User: The target is thioredoxin from Tissierellia: MKVVENISENTLLFFKTNSCAICDSMIEKLFTELKDIDIDLKIVQIEEEPALKGKYLVFTAPTLLYLKNGNEIFRESGFFDFPKIIHILENELQLN
The starting antibody Fv, numbered sequentially along its heavy (H:) and light (L:) chains, is: VH: QVQLVQSGAEVKKPGSSVKVSCKASGGDSGPYLDSWVRQAPGQGLEWMGGILNGPGNTNYAQKFQGRVTITADESTSTAYMELSSLRSEDTAVYYCARMAAIPEDDDDDDFENQFIWGQGTTVTVSS VL: QSALTQPASVSASPGQSITISCTGTSSGFVNFEFVSWYQQHPGKAPKLLIFDVNLQNSGVSHRFSGSKSGNTASLTISGLQAEDEADYYCSSHHGDFWRVFGTGTKVTVL

Reply: All structures and outcomes here are computed, with each verdict resting on a predicted interface's score rather than an experiment.

User: What do H:M99G and H:N113Y do?

Reply: Computed binding goes down sharply. Originally, H:M99 rests against target L57, and H:N113 hydrogen-bonds to the backbone of target G54. The variant cannot be placed reliably, so its contacts are unknown.

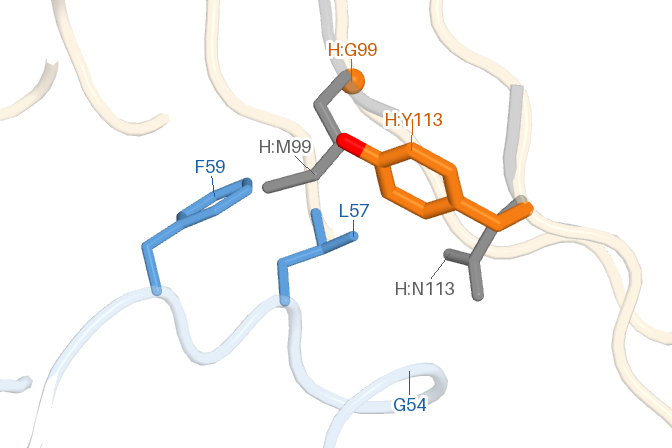
H:N113Y and H:M99G near G54, L57 and F59, with old side chains gray, new ones orange and target residues blue. Throughout, dashed lines are the polar contacts of just the one model drawn; some don't hold up in repeat predictions, and the text doesn't count them.

User: What about H:F111Q, L:D52R and L:H93S?

Reply: Predicted affinity is far lower. The original residues meet the target, whose residues carry no prefix, at A51, G54 and K55 (H:F111), K53 (L:D52) and T60 (L:H93). The new pose is uncertain, but arginine could turn the K53 salt bridge into repulsion.

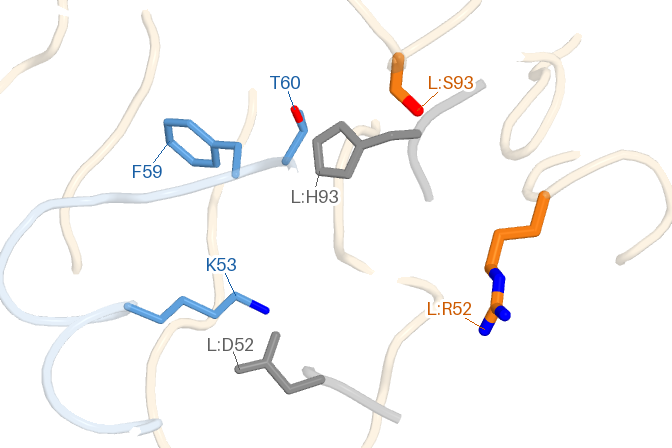
L:H93S and L:D52R with target K53, F59 and T60.

User: And H:P55R, L:F34L and L:D96I?

Reply: This is a much poorer predicted binder, with no dependable pose. In the incumbent, H:P55 touches E72, L:D96 grazes F79, and L:F34 nestles among T17, I46, K53, F59 and T60. Leucine may underfill that space.

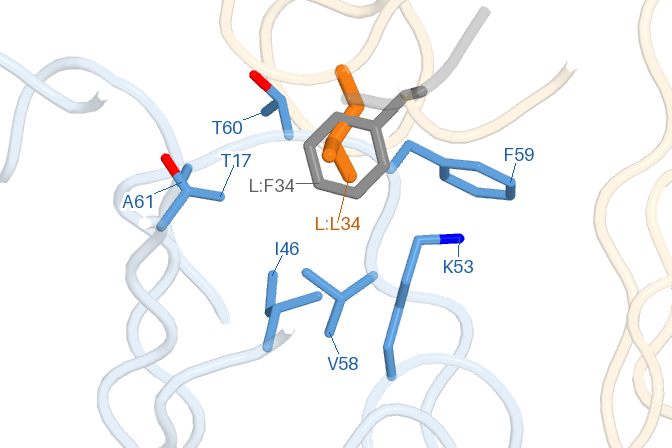
L:F34L among target T17, I46, K53, F59 and T60.

User: How does H:F111D with H:N113S fare?

Reply: The modelled interface deteriorates. Both positions lose their hold, including the G54 hydrogen bond. H:I102 now meets G54 and H:E104 pairs with K55, apparently without compensating.

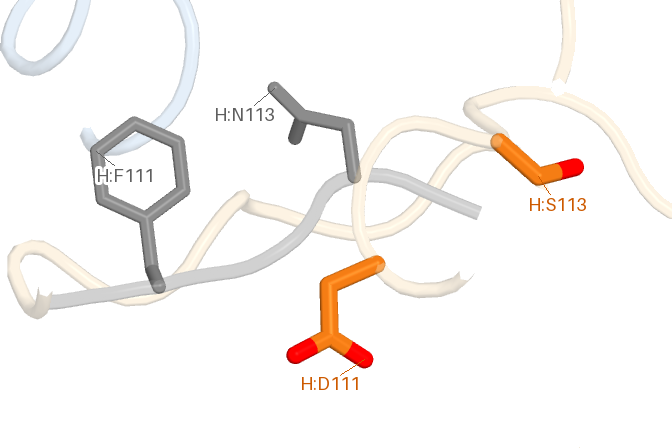
H:F111D and H:N113S, with the old binder overlaid on the new pose.

User: What about H:P55F, H:D109A and H:F111L?

Reply: The variant is inferior by the score. Its placement is uncertain, though alanine cannot keep H:D109's salt bridge to K55, and leucine lacks the ring that covers A51, G54 and K55.

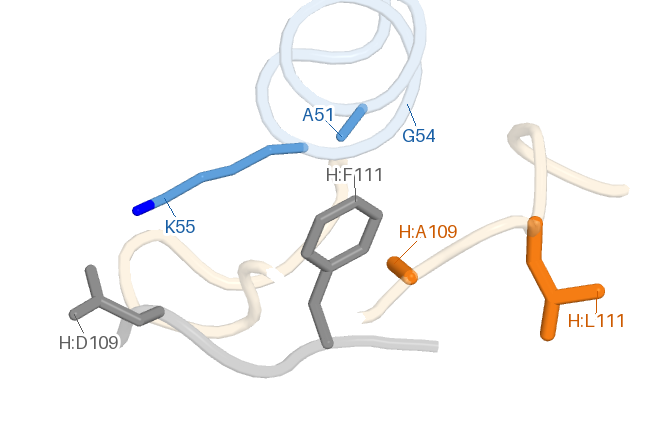
H:F111L and H:D109A, overlaid on the earlier pose beside target A51, G54 and K55.

User: And H:P31R with L:D96N?

Reply: Computed binding goes up, making this the incumbent. Where proline touches only L57, H:R31 also lies against Y56, hydrogen-bonds to the G70 backbone and forms a salt bridge with E72. H:M99 loses L57, and L:96 still only grazes F79. Arginine's reach and charge plausibly help, although the changes are not tested separately.

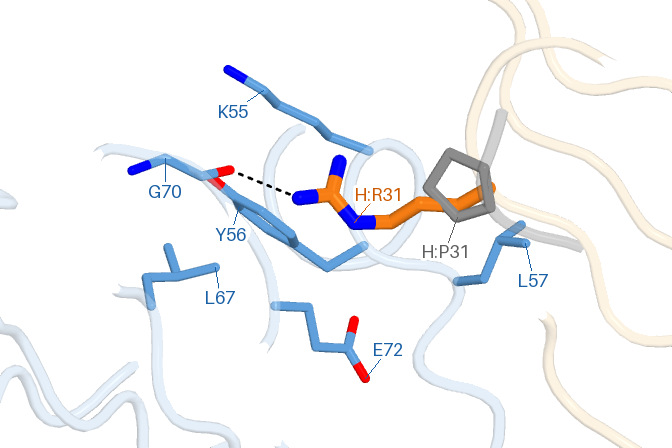
H:P31R with target Y56, L57, G70 and E72.

User: What follows from H:D109E and H:F111W?

Reply: Predicted affinity is about the same, so the incumbent stays. Tryptophan covers A51, G54 and K55 as phenylalanine does, suggesting either flat ring suits this helical surface. H:E109 gives up what is by now only a marginal K55 contact.

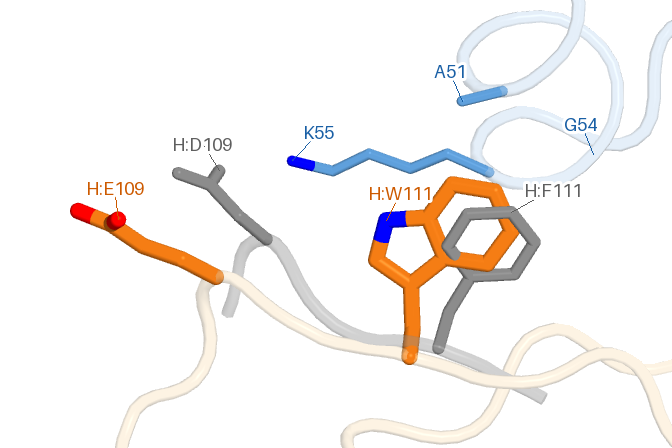
H:F111W and H:D109E with target A51, G54 and K55.

User: How about H:A101G, H:D109N and L:E33Q?

Reply: The modelled interface deteriorates greatly. Without its methyl group, H:101 no longer touches K55 and L57. L:33 leaves T17, H:109 brushes A51 instead of K55, and H:N113 loses its G54 hydrogen bond.

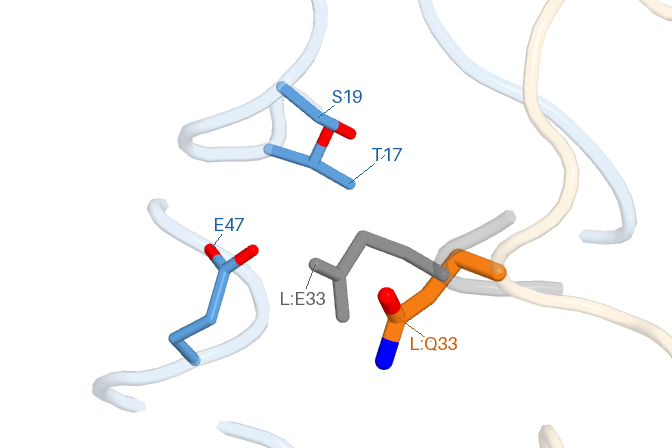
L:E33Q with target T17, S19 and E47.

User: And H:L33M with H:N113S?

Reply: Computed binding goes down. Methionine keeps leucine's contact with F59, whereas H:S113 loses G54. Serine may be too short to reach the backbone that asparagine's amide bonds to.

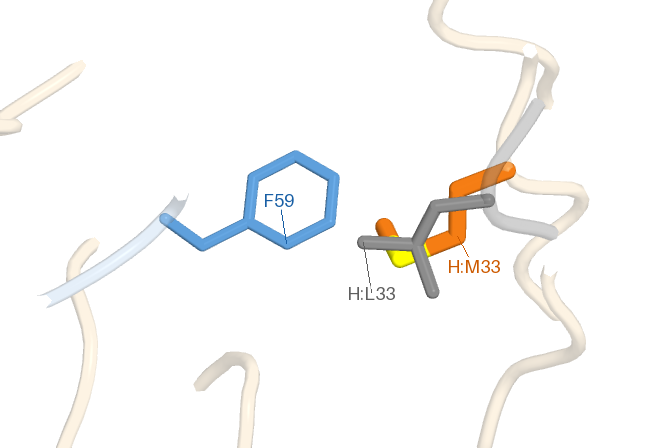
H:L33M beside target F59.

User: What do H:R31W, H:D108E and H:F111A do?

Reply: Predicted affinity is much lower. Tryptophan lies against Y56, L67, N71 and E72 but lacks arginine's salt bridge and hydrogen bond. H:108 loses its backbone hydrogen bond to K55, and H:A111 makes no lasting contact. New contacts from H:M99 to L57 and H:E104 to K55 seem insufficient.

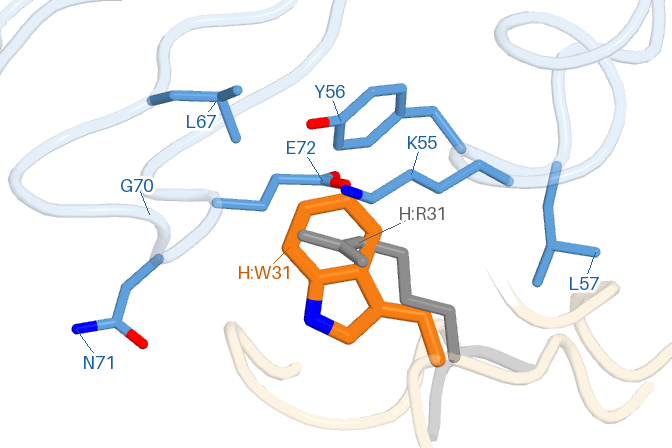
H:R31W with target Y56, L67, N71 and E72.

User: What about H:F111L and H:F115L?

Reply: This variant is far inferior by the score. H:111 lets go of A51, G54 and K55, and the pose shifts, drawing H:I102 onto G54 but separating H:R31 from Y56 and H:P55 from E72. H:115 has no stable target contact either way, though it could support the loop.

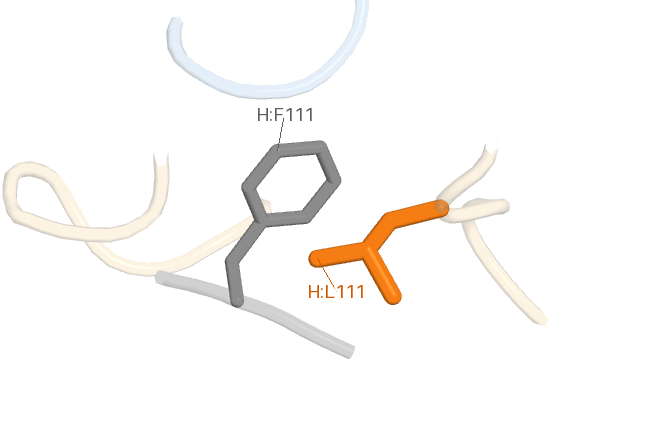
H:F111L, with the old binder overlaid on the new pose.

User: And H:L52V, H:A101I and L:N31D?

Reply: Computed binding goes down steeply, and no trustworthy pose emerges. In the incumbent, H:L52 meets R75, L:N31 skims A61, and H:A101 fits against K55 and L57, where branched isoleucine may be too bulky.

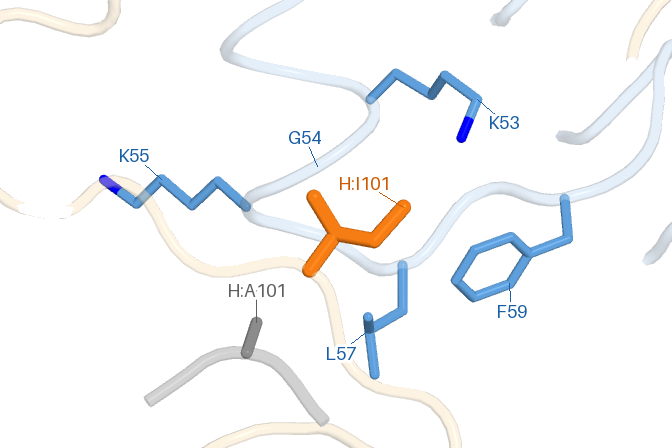
H:A101I, overlaid on the earlier pose near target G54, K55 and L57.

User: How do H:P55I, L:H93W and L:G95A fare?

Reply: The modelled interface improves, and all three changes carry forward. H:I55 keeps E72 and adds I73, L:W93 trades T60 for F59, and L:A95 gains a contact with S77. Larger nonpolar side chains probably fill the interface more fully, though their individual shares are unknown.

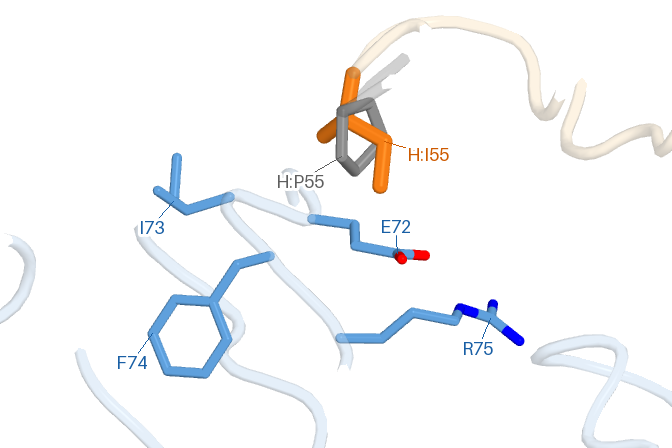
H:P55I along target E72, I73, F74 and R75.

User: What about H:R31Y with H:N57Y?

Reply: It is a poorer predicted binder. H:Y31 retains Y56 and L57 but replaces the E72 salt bridge with a hydrogen bond, suggesting that charge matters here. H:57 remains at the fringe of R75, while L:A95 exchanges S77 for a backbone hydrogen bond with G78.

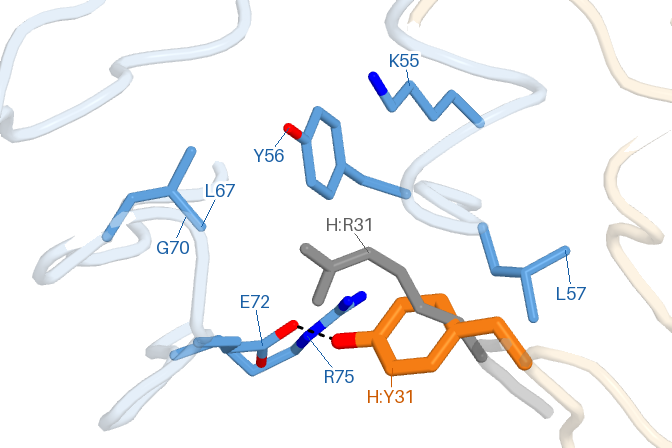
H:R31Y with target Y56, L57, E72 and R75.

User: And H:I55T with H:F111E?

Reply: Predicted affinity is lower. Threonine keeps E72 but loses I73, and glutamate holds none of the ring's contacts, despite K55's opposite charge. The binder shifts, also losing the salt bridge that the incumbent's H:D109 makes with K55.

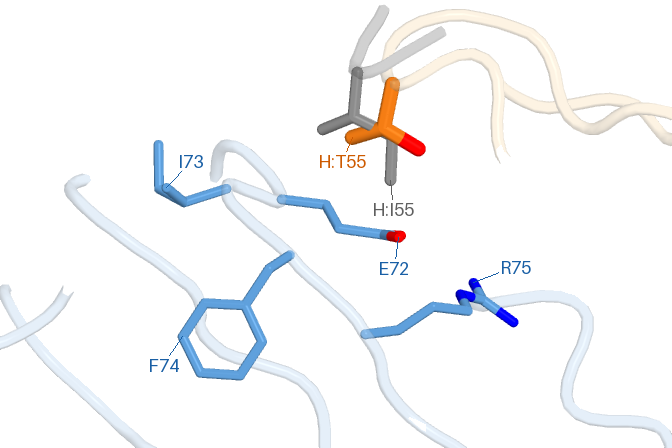
H:I55T along target E72, I73, F74 and R75.

User: What do H:M99T and L:R99Q do?

Reply: The variant is superior by the score and becomes the incumbent. H:99 touches F59 before and after, L:99 has no stable target contact in either form, and L:F29 newly meets F79. The changed residues' own contacts do not explain the gain.

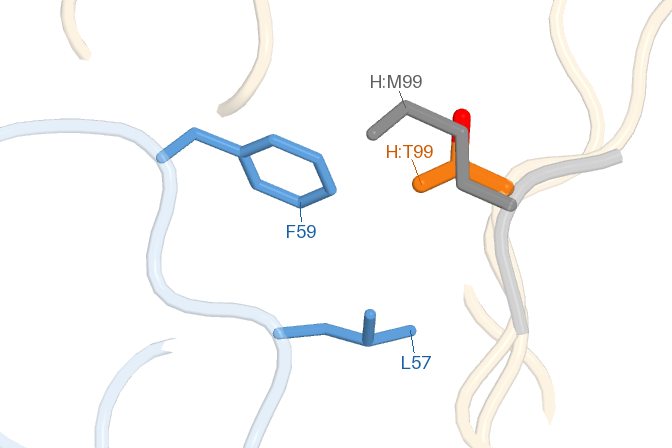
H:M99T with target L57 and F59.

User: How about H:D109N and L:E33Q?

Reply: Computed binding is essentially unchanged, and the incumbent stands. The K55 salt bridge becomes a hydrogen bond, L:33 moves its hydrogen bonding from T17 and S19 to the A61 backbone, and L:F34 loses T60. This tolerance points to H:A101G as the likely problem when it accompanies this pair, though that variant has a different background.

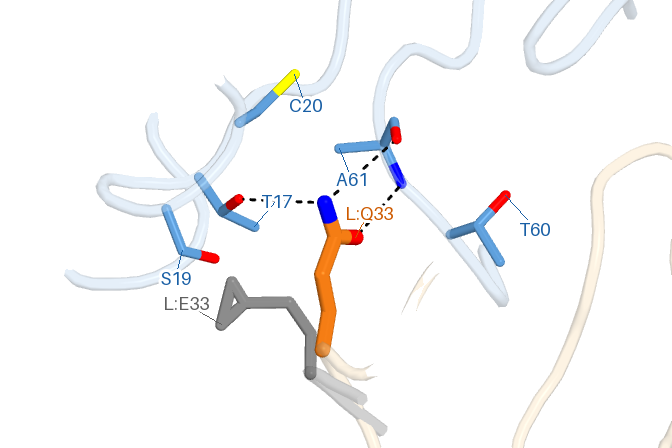
L:E33Q with target T17, S19, T60 and A61.

User: And H:R31E, H:Y32T and H:T99Y?

Reply: The modelled interface deteriorates. H:E31 still touches Y56 and L57 but puts a negative charge beside E72, probably replacing attraction with repulsion. H:32 still skims L57 and H:99 still meets F59, while H:A101 loses L57, H:F111 loses A51 and H:D109 loses its salt bridge.

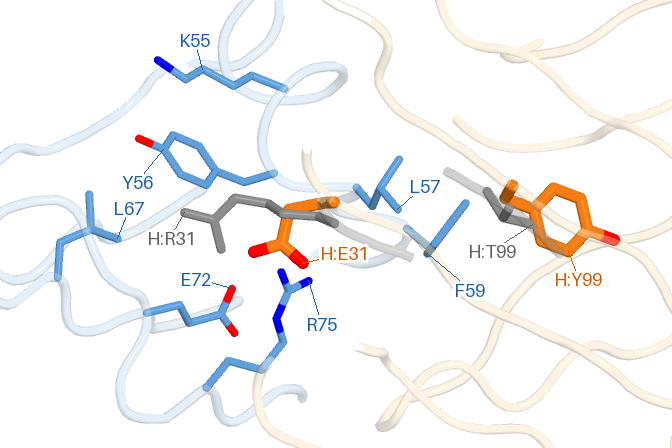
H:R31E and H:T99Y with target Y56, L57, F59 and E72.

User: Which design is best overall?

Reply: The incumbent, carrying H:P31R, H:P55I, H:M99T, L:H93W, L:G95A, L:D96N and L:R99Q, is a far better predicted binder than the start, with a confidently modelled interface.
Its sequence is: VH: QVQLVQSGAEVKKPGSSVKVSCKASGGDSGRYLDSWVRQAPGQGLEWMGGILNGIGNTNYAQKFQGRVTITADESTSTAYMELSSLRSEDTAVYYCARTAAIPEDDDDDDFENQFIWGQGTTVTVSS VL: QSALTQPASVSASPGQSITISCTGTSSGFVNFEFVSWYQQHPGKAPKLLIFDVNLQNSGVSHRFSGSKSGNTASLTISGLQAEDEADYYCSSWHANFWQVFGTGTKVTVL

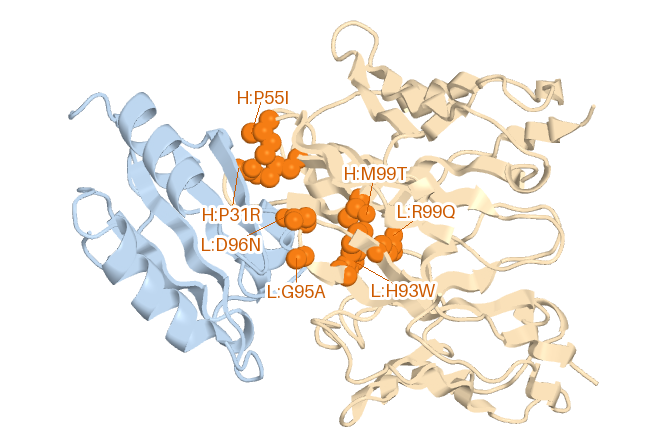
The final complex, with the target pale blue, the binder pale orange and side chains that differ from the start as orange spheres.

User: What does this target want from a binder?

Reply: Because the changes come in groups, preferences at single positions are inferences. Around G54 and K55, the predictions favor an aromatic ring at H:111, a small alanine at H:101, and asparagine at H:113 to bond with the backbone. Near E72, they favor a long, positive side chain at H:31 and isoleucine at H:55, reaching I73.

The favored design also surrounds F59 with H:L33, H:T99, L:W93 and L:F97, sets L:A95 against S77, and keeps both the L:F34 ring and the L:D52 salt bridge at K53. The negative charges at H:109 and L:33 appear replaceable by amides.

The predictions argue against nonaromatic residues at H:111, glycine or extra bulk at H:101, shortening H:113, and giving up the positive charge at H:31. More tentatively, they disfavor shrinking L:F34 or placing a positive residue opposite K53.